Q: What is the target, and where does the binder sit?

A: It is a bacterial four helix bundle protein. The binder, a 69-residue minibinder, lays two helices against a mostly helical site that mixes hydrophobic and polar side chains. All structures and outcomes here are computed, with no experimental confirmation.

Q: The target sequence is: MDKPHKSLETWQQSMLLVKMVYQMTAQFSREEVYGLSSQMRRAAVSIPSNIAEGVARGTSREYLRFLNIARGSLSELDTQVEISAMLAYVQADCCLFGQVDKVGKLLSGLHRKIAKKVHDDE

The starting binder, our initial parent sequence, is: SHLTPDEQLDALGAKYREKMAAFVRHLAEEAAKEGPSDAEKAAAEAEFNRQMAEFTSIFSQFFFVFFNN

In silico complex, binder last:
Amino acid sequence: MDKPHKSLETWQQSMLLVKMVYQMTAQFSREEVYGLSSQMRRAAVSIPSNIAEGVARGTSREYLRFLNIARGSLSELDTQVEISAMLAYVQADCCLFGQVDKVGKLLSGLHRKIAKKVHDDE
Amino acid sequence: SHLTPDEQLDALGAKYREKMAAFVRHLAEEAAKEGPSDAEKAAAEAEFNRQMAEFTSIFSQFFFVFFNN
């Protein structure tokens, strides 16, 4: 099993998501959506940051805990993208929705794999 | 290296945080530009790719240390 490949792919796609959020929120009117754009950027950056922090803690149990934090940040971002669409700040078919879904599936698969490792190590 | 696995992870974490700050700064600077040219957009994409390659190397080292301990 190629364990580094799954974690690497999840991290790489979350970094791409960060880029996409910065690009999309750059199109927001600063006076009207300033707080939302800042919150979306922070939530997006939190995802790869928590993946890396979890690995840096040196145990599978800590990795699992930080993967849950990353999943929470993705859920927050997902809601914020929906709000952006409802307010017509982004197009209903913007690529952000697809990338959020992709990262969500990858995070869930990674979380499942690490959860199994924690149980096998106990 | 003579570092323990925990010391290796700490050093990689510090390097990762430094590169994340630079990555976010690059994205913020590009987002702040008004009307970038096609050449400027291509240069920004090239810089993103260069930073991603460096990040991928650092992140892969995390997993090497993590899975060998």
């Amino acid at each position: 099993m190629d364990k580094p490949h799954k974690s690497l792919e999840t991290w790489q796609q979350s970094m791409l998501l960060v880029k996409m959020v910065y690009q999309m929120t750059a199109q927001f009117s600063r006076e009207e959506v300033y707080g939302l754009s800042s919150q979306m950027r922070r939530a997006a950056v939190s995802i790869p940051s928590n993946i890396a922090e979890g690995v840096a803690r040196g145990t599978s149990r800590e990795y699992l805990r930080f993967l849950n934090i990353a999943r929470g940040s993705l859920s927050e971002l997902d809601t914020q993208v929906e709000i952006s669409a409802m307010l017509a700040y982004v197009q209903a078919d913007c690529c952000l929705f697809g990338q959020v879904d992709k990262v969500g599936k990858l995070l869930s698969g990674l979380h499942r794999k690490i959860a199994k490792k924690v149980h096998d190590d106990e | 290296s003579h570092l323990t696995p925990d010391e290796q992870l700490d050093a990689l974490g510090a390097k990762y945080r430094e590169k994340m700050a630079a990555f976010v700064r690059h994205l913020a600077e590009e987002a702040a530009k008004e009307g970038p040219s096609d050449a400027e957009k291509a240069a920004a994409e090239a810089e993103f790719n260069r930073q991603m390659a460096e990040f991928t190397s650092i992140f892969s080292q995390f997993f090497f240390v993590f899975f060998n301990n």

Met52, in binder helix 2, rests against target Trp11, Gln12 and Met15. Would you keep p.Met52Glu or drop it?

A: Drop it; predicted binding suffers badly. Glu52 cannot be placed with confidence. A charged group is probably costly to bury against the target's tryptophan and methionine.

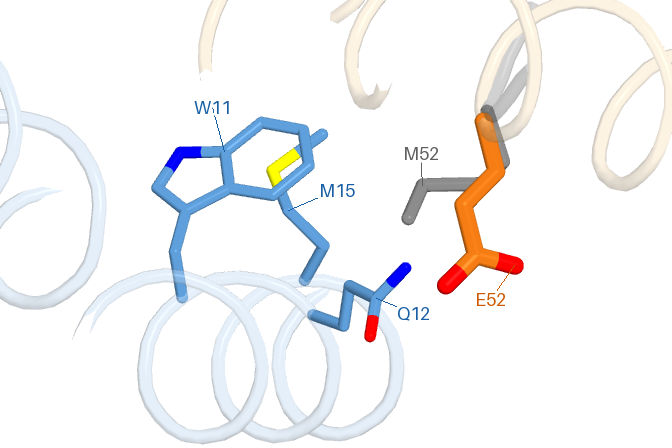
The p.Met52Glu substitution, with the old side chain gray, the new one orange, and target Trp11, Gln12 and Met15 blue. These views use one predicted model apiece and draw its polar contacts as dashes; the text goes by what most predictions agree on, which may be fewer bonds.

Q: Leu27, in binder helix 1, touches target Val18, Lys19 and Tyr22. Does the design bind better with p.Leu27Trp?

A: No, it is predicted to bind worse. Trp27 retains only Lys19, although binder Phe48 gains target Leu16. The broad indole ring probably fits poorly where leucine's branched tip sits.

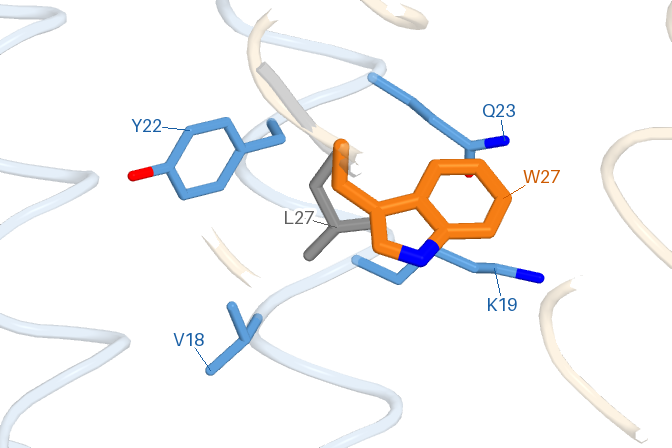
The p.Leu27Trp substitution beside target Val18, Lys19, Tyr22 and Gln23.

Q: Phe48, in binder helix 2, lies against target Lys19. How does p.Phe48Met compare with the parent sequence?

A: It probably underperforms. Met48 still meets Lys19, but binder Met52 loses target Gln12 and binder Phe59 loses target Ser7. A flat ring may support the lysine's hydrocarbon stem better than a flexible chain does.

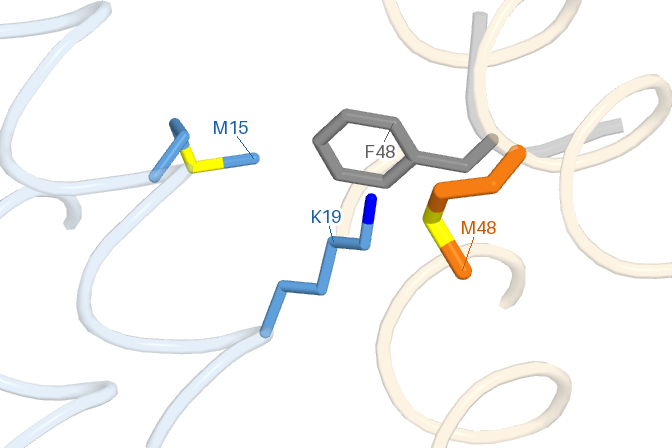
The p.Phe48Met substitution with target Met15 and Lys19.

Q: Arg25, in binder helix 1, makes no consistent target contact. Would ordering p.Arg25Glu give me a better binder?

A: No, an equivalent one is predicted. Glu25 also stays off the target, which probably explains why reversing the charge matters little.

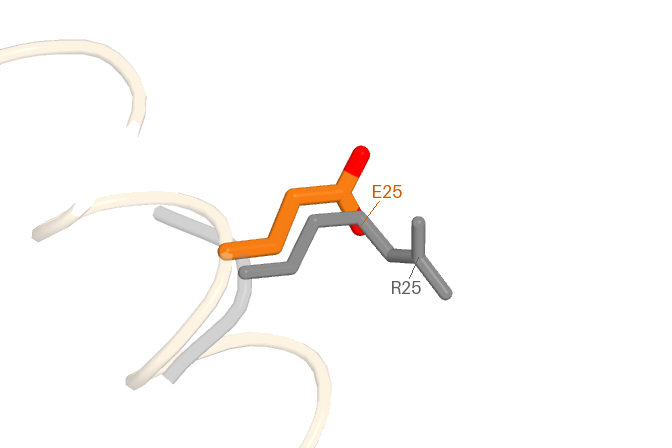
The p.Arg25Glu substitution, with no target residue close enough to draw.

Q: Val24, in binder helix 1, touches target Val45. Frankly, is p.Val24Leu good or bad news for binding?

A: Neutral news, by prediction. Leu24 keeps Val45 and adds target Tyr22, while binder Met20 loses target Pro48 and binder Phe23 loses target Val18. The gain and losses may cancel, and valine stays.

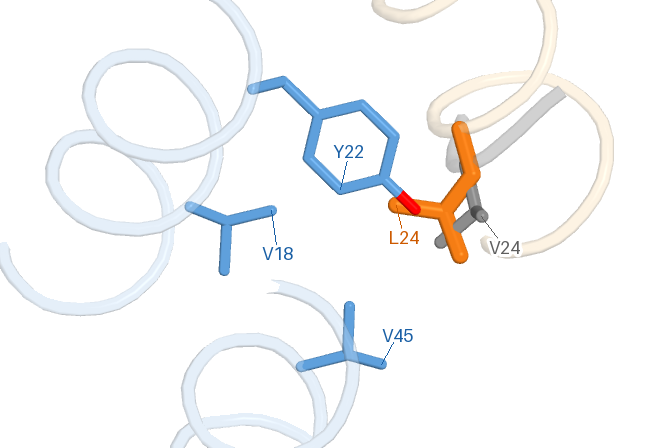
The p.Val24Leu substitution among target Val18, Tyr22 and Val45.

Q: Ala14, in binder helix 1, has no stable partner on the target. Is binding better after p.Ala14Glu, or not?

A: Not better; predicted binding is about unchanged. Glu14 finds no partner either, so its charge probably remains in water.

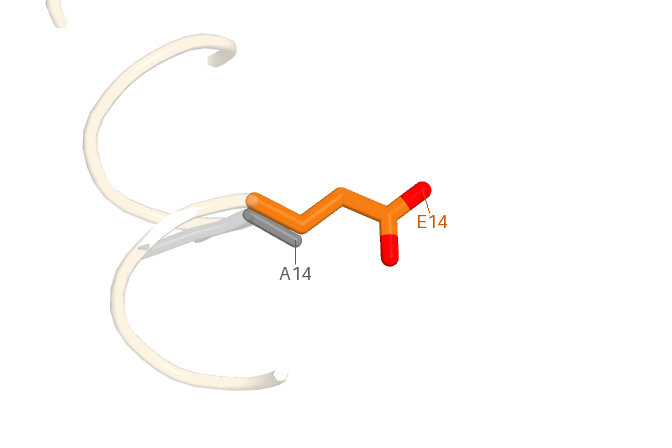
The p.Ala14Glu substitution, with no target residue within drawing range.

Q: Phe63, in binder helix 2, contacts target Pro4 and Ser7. Would you keep p.Phe63Trp or drop it?

A: Either way; modelled binding hardly shifts, so the parent sequence stands. Trp63 keeps Ser7 and trades Pro4 for target Val55 and Tyr63. Binder Met20 also gains target Val45, and binder Val24 gains target Tyr22. The larger ring seems to rearrange the packing without improving it.

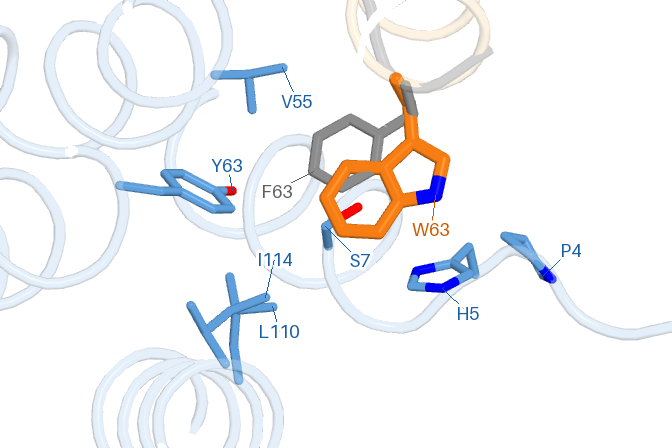
The p.Phe63Trp substitution with target residues including Pro4, Ser7, Val55 and Tyr63.

Q: Back to binder Val24, which rests on target Val45. Does the design bind better with p.Val24Ala?

A: No, far worse in the prediction. Ala24 only grazes target Tyr22. Since leucine is tolerated, this position apparently needs enough hydrophobic bulk to reach Val45.

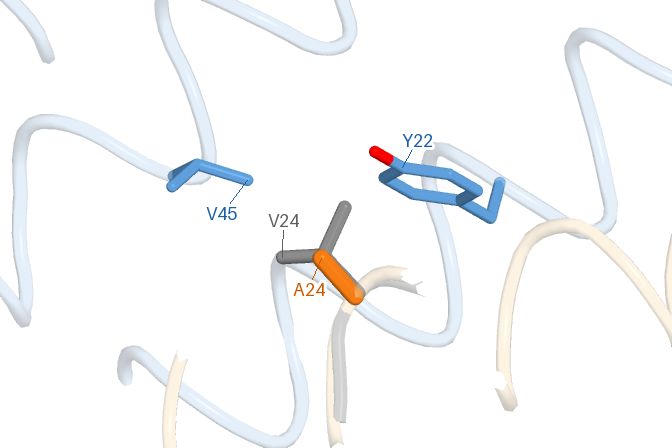
The p.Val24Ala substitution with target Tyr22 and Val45.

Q: Glu34, in a binder loop, has no lasting target contact. Evaluate p.Glu34Gln against the parent sequence.

A: It probably matches the parent. Gln34 also lacks a lasting contact, though binder Phe48 picks up target Leu16. The charge here seems dispensable.

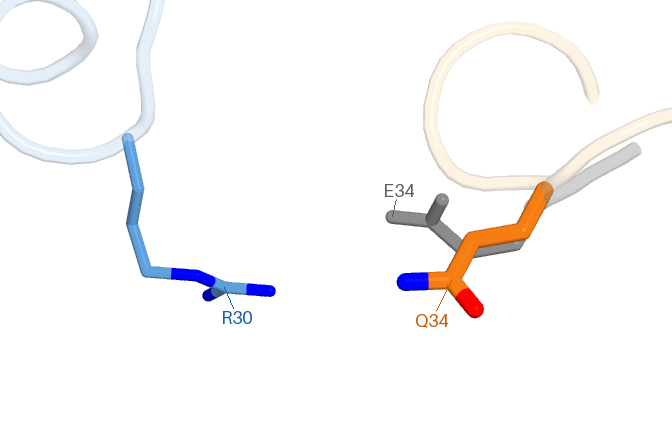
The p.Glu34Gln substitution with target Arg30.

Q: Binder Leu27 sits against target Val18, Lys19 and Tyr22. Would ordering p.Leu27Asn give me a better binder?

A: No, a much worse one is expected. Asn27 holds only Tyr22, and binder Met52 loses target Trp11. Asparagine branches like leucine, but its polar amide probably suits this hydrophobic patch poorly.

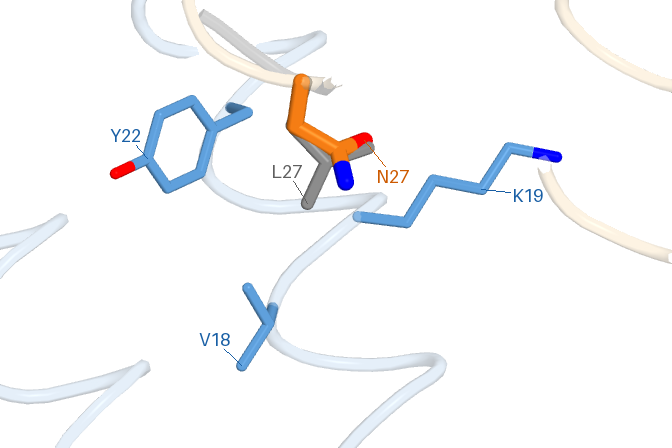
The p.Leu27Asn substitution beside target Val18, Lys19 and Tyr22.

Q: Binder Phe63 touches target Pro4 and Ser7. Frankly, is p.Phe63Leu good or bad news?

A: Good news: predicted binding rises sharply, and this design becomes the parent sequence. Leu63 keeps those partners and adds target Leu8 and Val55. Binder Phe67 gains target Pro4, while binder Met52 loses target Gln12 and binder Phe59 loses target Ser7. A compact, branched side chain may nestle here better than either aromatic, letting the end of the helix settle.

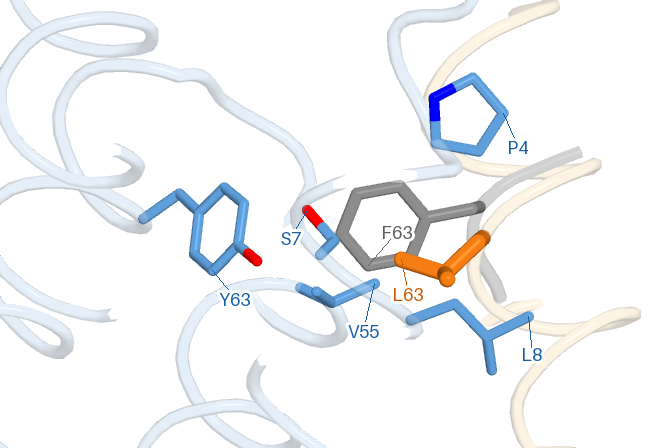
The p.Phe63Leu substitution among target Pro4, Ser7, Leu8, Val55 and Tyr63.

Q: Met20, in binder helix 1, meets target Met15 and Pro48. Is binding better after p.Met20Trp, or not?

A: Not better; it is computed to be worse. Trp20 adds target Val45, but binder Tyr16 loses its hydrogen bond to the backbone of target Pro48, and binder Phe23 loses target Val18. The bulky ring probably nudges its neighbours out of place.

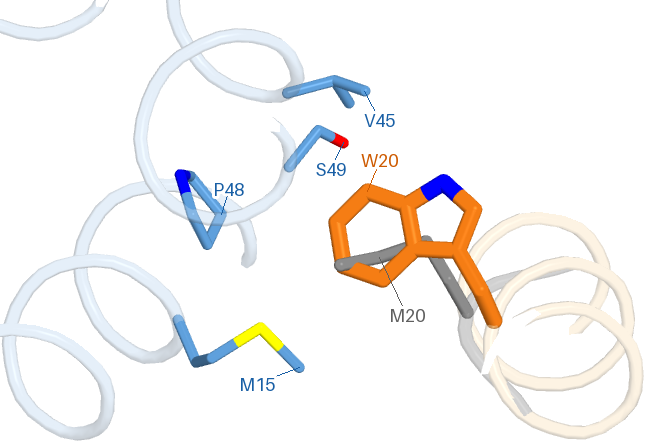
The p.Met20Trp substitution with target Met15, Val45, Pro48 and Ser49.

Q: Binder Phe48 leans on target Lys19. Would you keep p.Phe48Tyr or drop it?

A: Either way; predicted binding holds level, and phenylalanine stays. Tyr48 makes the same contact. Given the methionine result, the ring seems to matter, while the hydroxyl adds little.

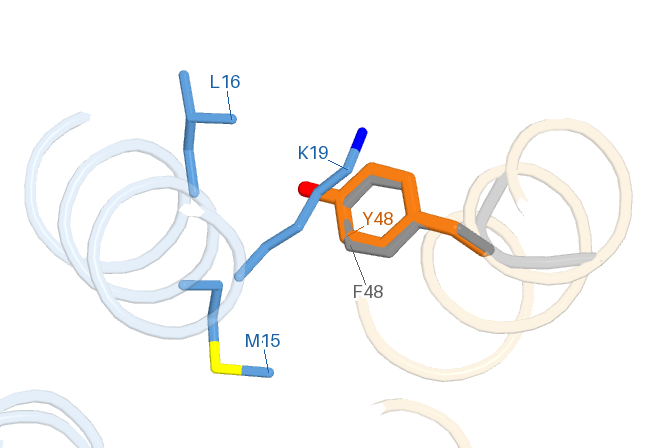
The p.Phe48Tyr substitution beside target Met15, Leu16 and Lys19.

Q: Phe59, in binder helix 2, contacts target Leu8, Trp11 and Ala52. Does the design bind better with p.Phe59Tyr?

A: No, it is predicted to bind far worse. Tyr59 adds target Ser7 and Val55, while binder Phe67 loses target Ile114. The hydroxyl may be crowded into a hydrophobic pocket, giving up water without gaining a hydrogen bond.

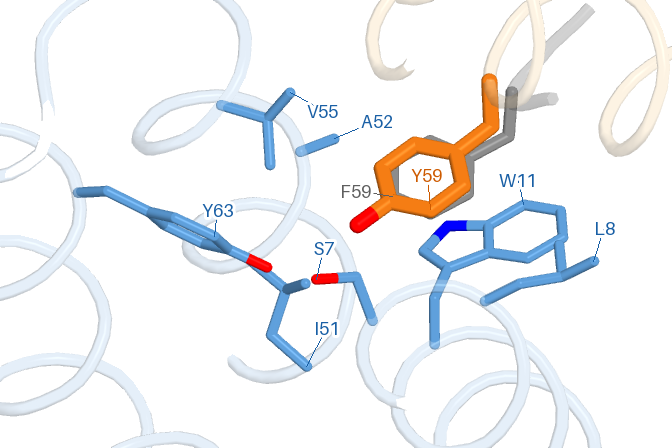
The p.Phe59Tyr substitution with target residues including Ser7, Leu8, Trp11, Ala52 and Val55.

Q: Binder Leu27 still spans target Val18, Lys19 and Tyr22. Evaluate p.Leu27Tyr against the parent sequence.

A: It probably underperforms by a wide margin. Tyr27 loses Val18, although binder Ala31, Phe48 and Met52 gain target Ala26, Leu16 and Gln12, respectively. Tryptophan and asparagine also lose Val18, suggesting that leucine's fit against it matters.

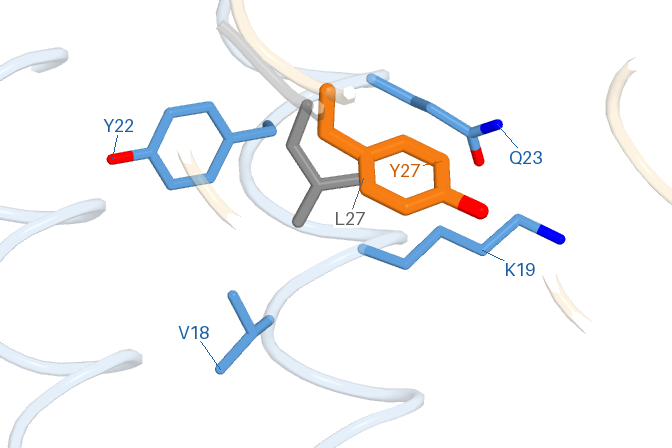
The p.Leu27Tyr substitution beside target Val18, Lys19, Tyr22 and Gln23.

Q: Glu45, in binder helix 2, forms a salt bridge with target Lys19. Would ordering p.Glu45Trp give me a better binder?

A: No, a worse one is predicted. Trp45 lies against target Leu16 and Lys19, and binder Phe48, Met52 and Thr56 gain target Leu16, Gln12 and Leu8, respectively. The extra packing apparently cannot replace the charge pair.

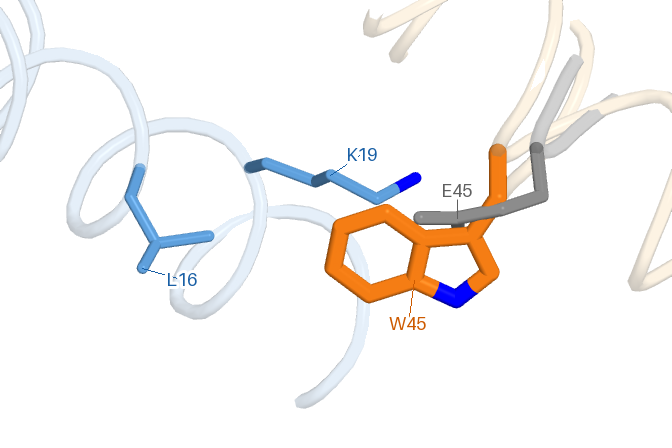
The p.Glu45Trp substitution with target Leu16 and Lys19.

Q: Phe67, at the end of binder helix 2, touches target Lys3, Pro4, Ile114 and Lys117. Frankly, is p.Phe67Val good or bad news?

A: Bad news: modelled binding suffers. Val67 reaches only Pro4. Binder Phe66 gains target Ser60, but binder Phe62 loses target Val55. Valine is probably too short to bridge the two ends of the target chain.

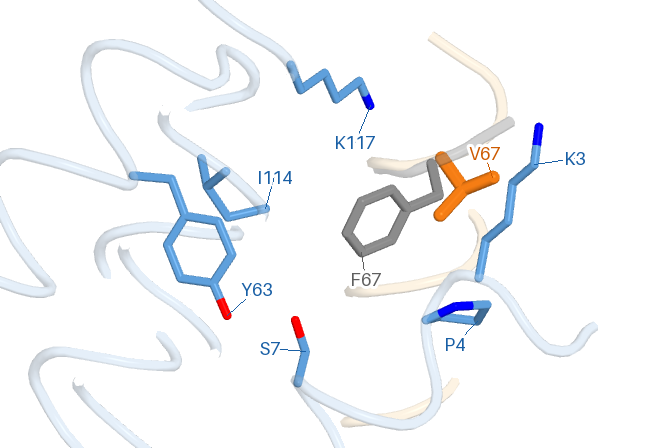
The p.Phe67Val substitution with target residues including Lys3, Pro4, Ile114 and Lys117.

Q: Phe62, in binder helix 2, covers target Val55 and Ala56. Is binding better after p.Phe62Met, or not?

A: Better, according to the prediction, and this design becomes the parent sequence. Met62 keeps Ala56 and exchanges Val55 for target Ala52. Its flexible chain may follow the surface of these small alanines more closely than a rigid ring can.

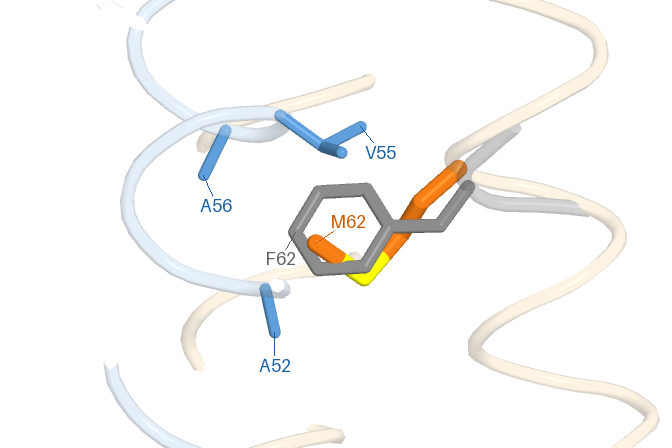
The p.Phe62Met substitution beside target Ala52, Val55 and Ala56.

Q: In this parent sequence, binder Phe48 still rests on target Lys19. Would you keep p.Phe48Tyr here or drop it?

A: Either way; predicted binding again stays about level, so it is not carried forward. Tyr48 preserves the Lys19 contact, suggesting that either ring serves.

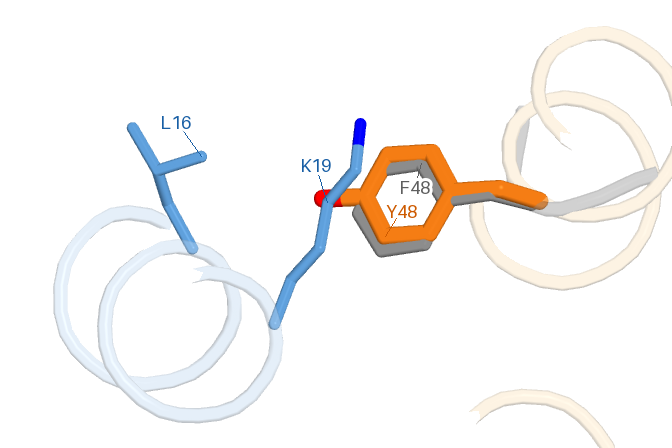
The p.Phe48Tyr substitution with target Leu16 and Lys19.

Q: Which design ranks best overall?

A: The one carrying p.Phe62Met + p.Phe63Leu. Its interface is confidently modelled, and it is predicted to bind far better than the start. Its sequence is: SHLTPDEQLDALGAKYREKMAAFVRHLAEEAAKEGPSDAEKAAAEAEFNRQMAEFTSIFSQMLFVFFNN

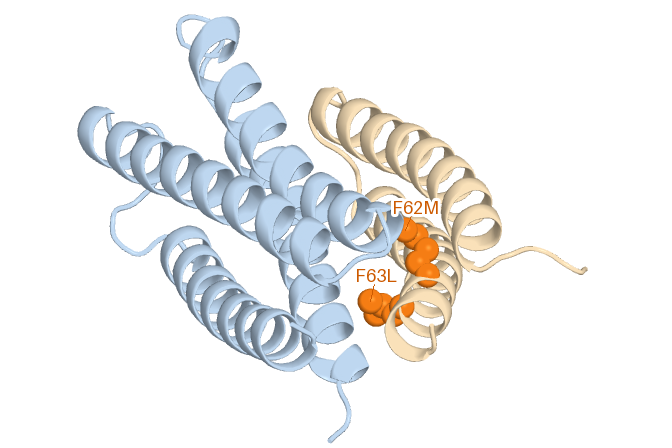
The whole final complex, with the target pale blue, the binder pale orange, and side chains that differ from the start as orange spheres.

Q: What does this target want from a binder?

A: The predictions favor hydrophobic side chains matched in shape to each spot. On binder helix 1, that means leucine at 27 against target Val18, Lys19 and Tyr22, valine or leucine at 24 to reach target Val45, and methionine over tryptophan at 20.

On binder helix 2, they favor Glu45 and a phenylalanine or tyrosine at 48, both engaging target Lys19, with binder Met52 and Phe59 against target Trp11. Toward the binder's end, they prefer flexible methionine at 62, branched leucine at 63 and the reach of phenylalanine at 67. Binder Tyr16, Phe23, Phe55 and Phe66 also line the modelled interface, though no substitution tests them.

The predictions argue against glutamate at binder position 52, a hydroxyl on the ring at 59, asparagine or large rings at 27, shortening 24 or 67, and giving up the salt bridge at 45 or the ring at 48. Charge changes away from the interface do little, and extra contacts alone are a poor guide to better predicted binding.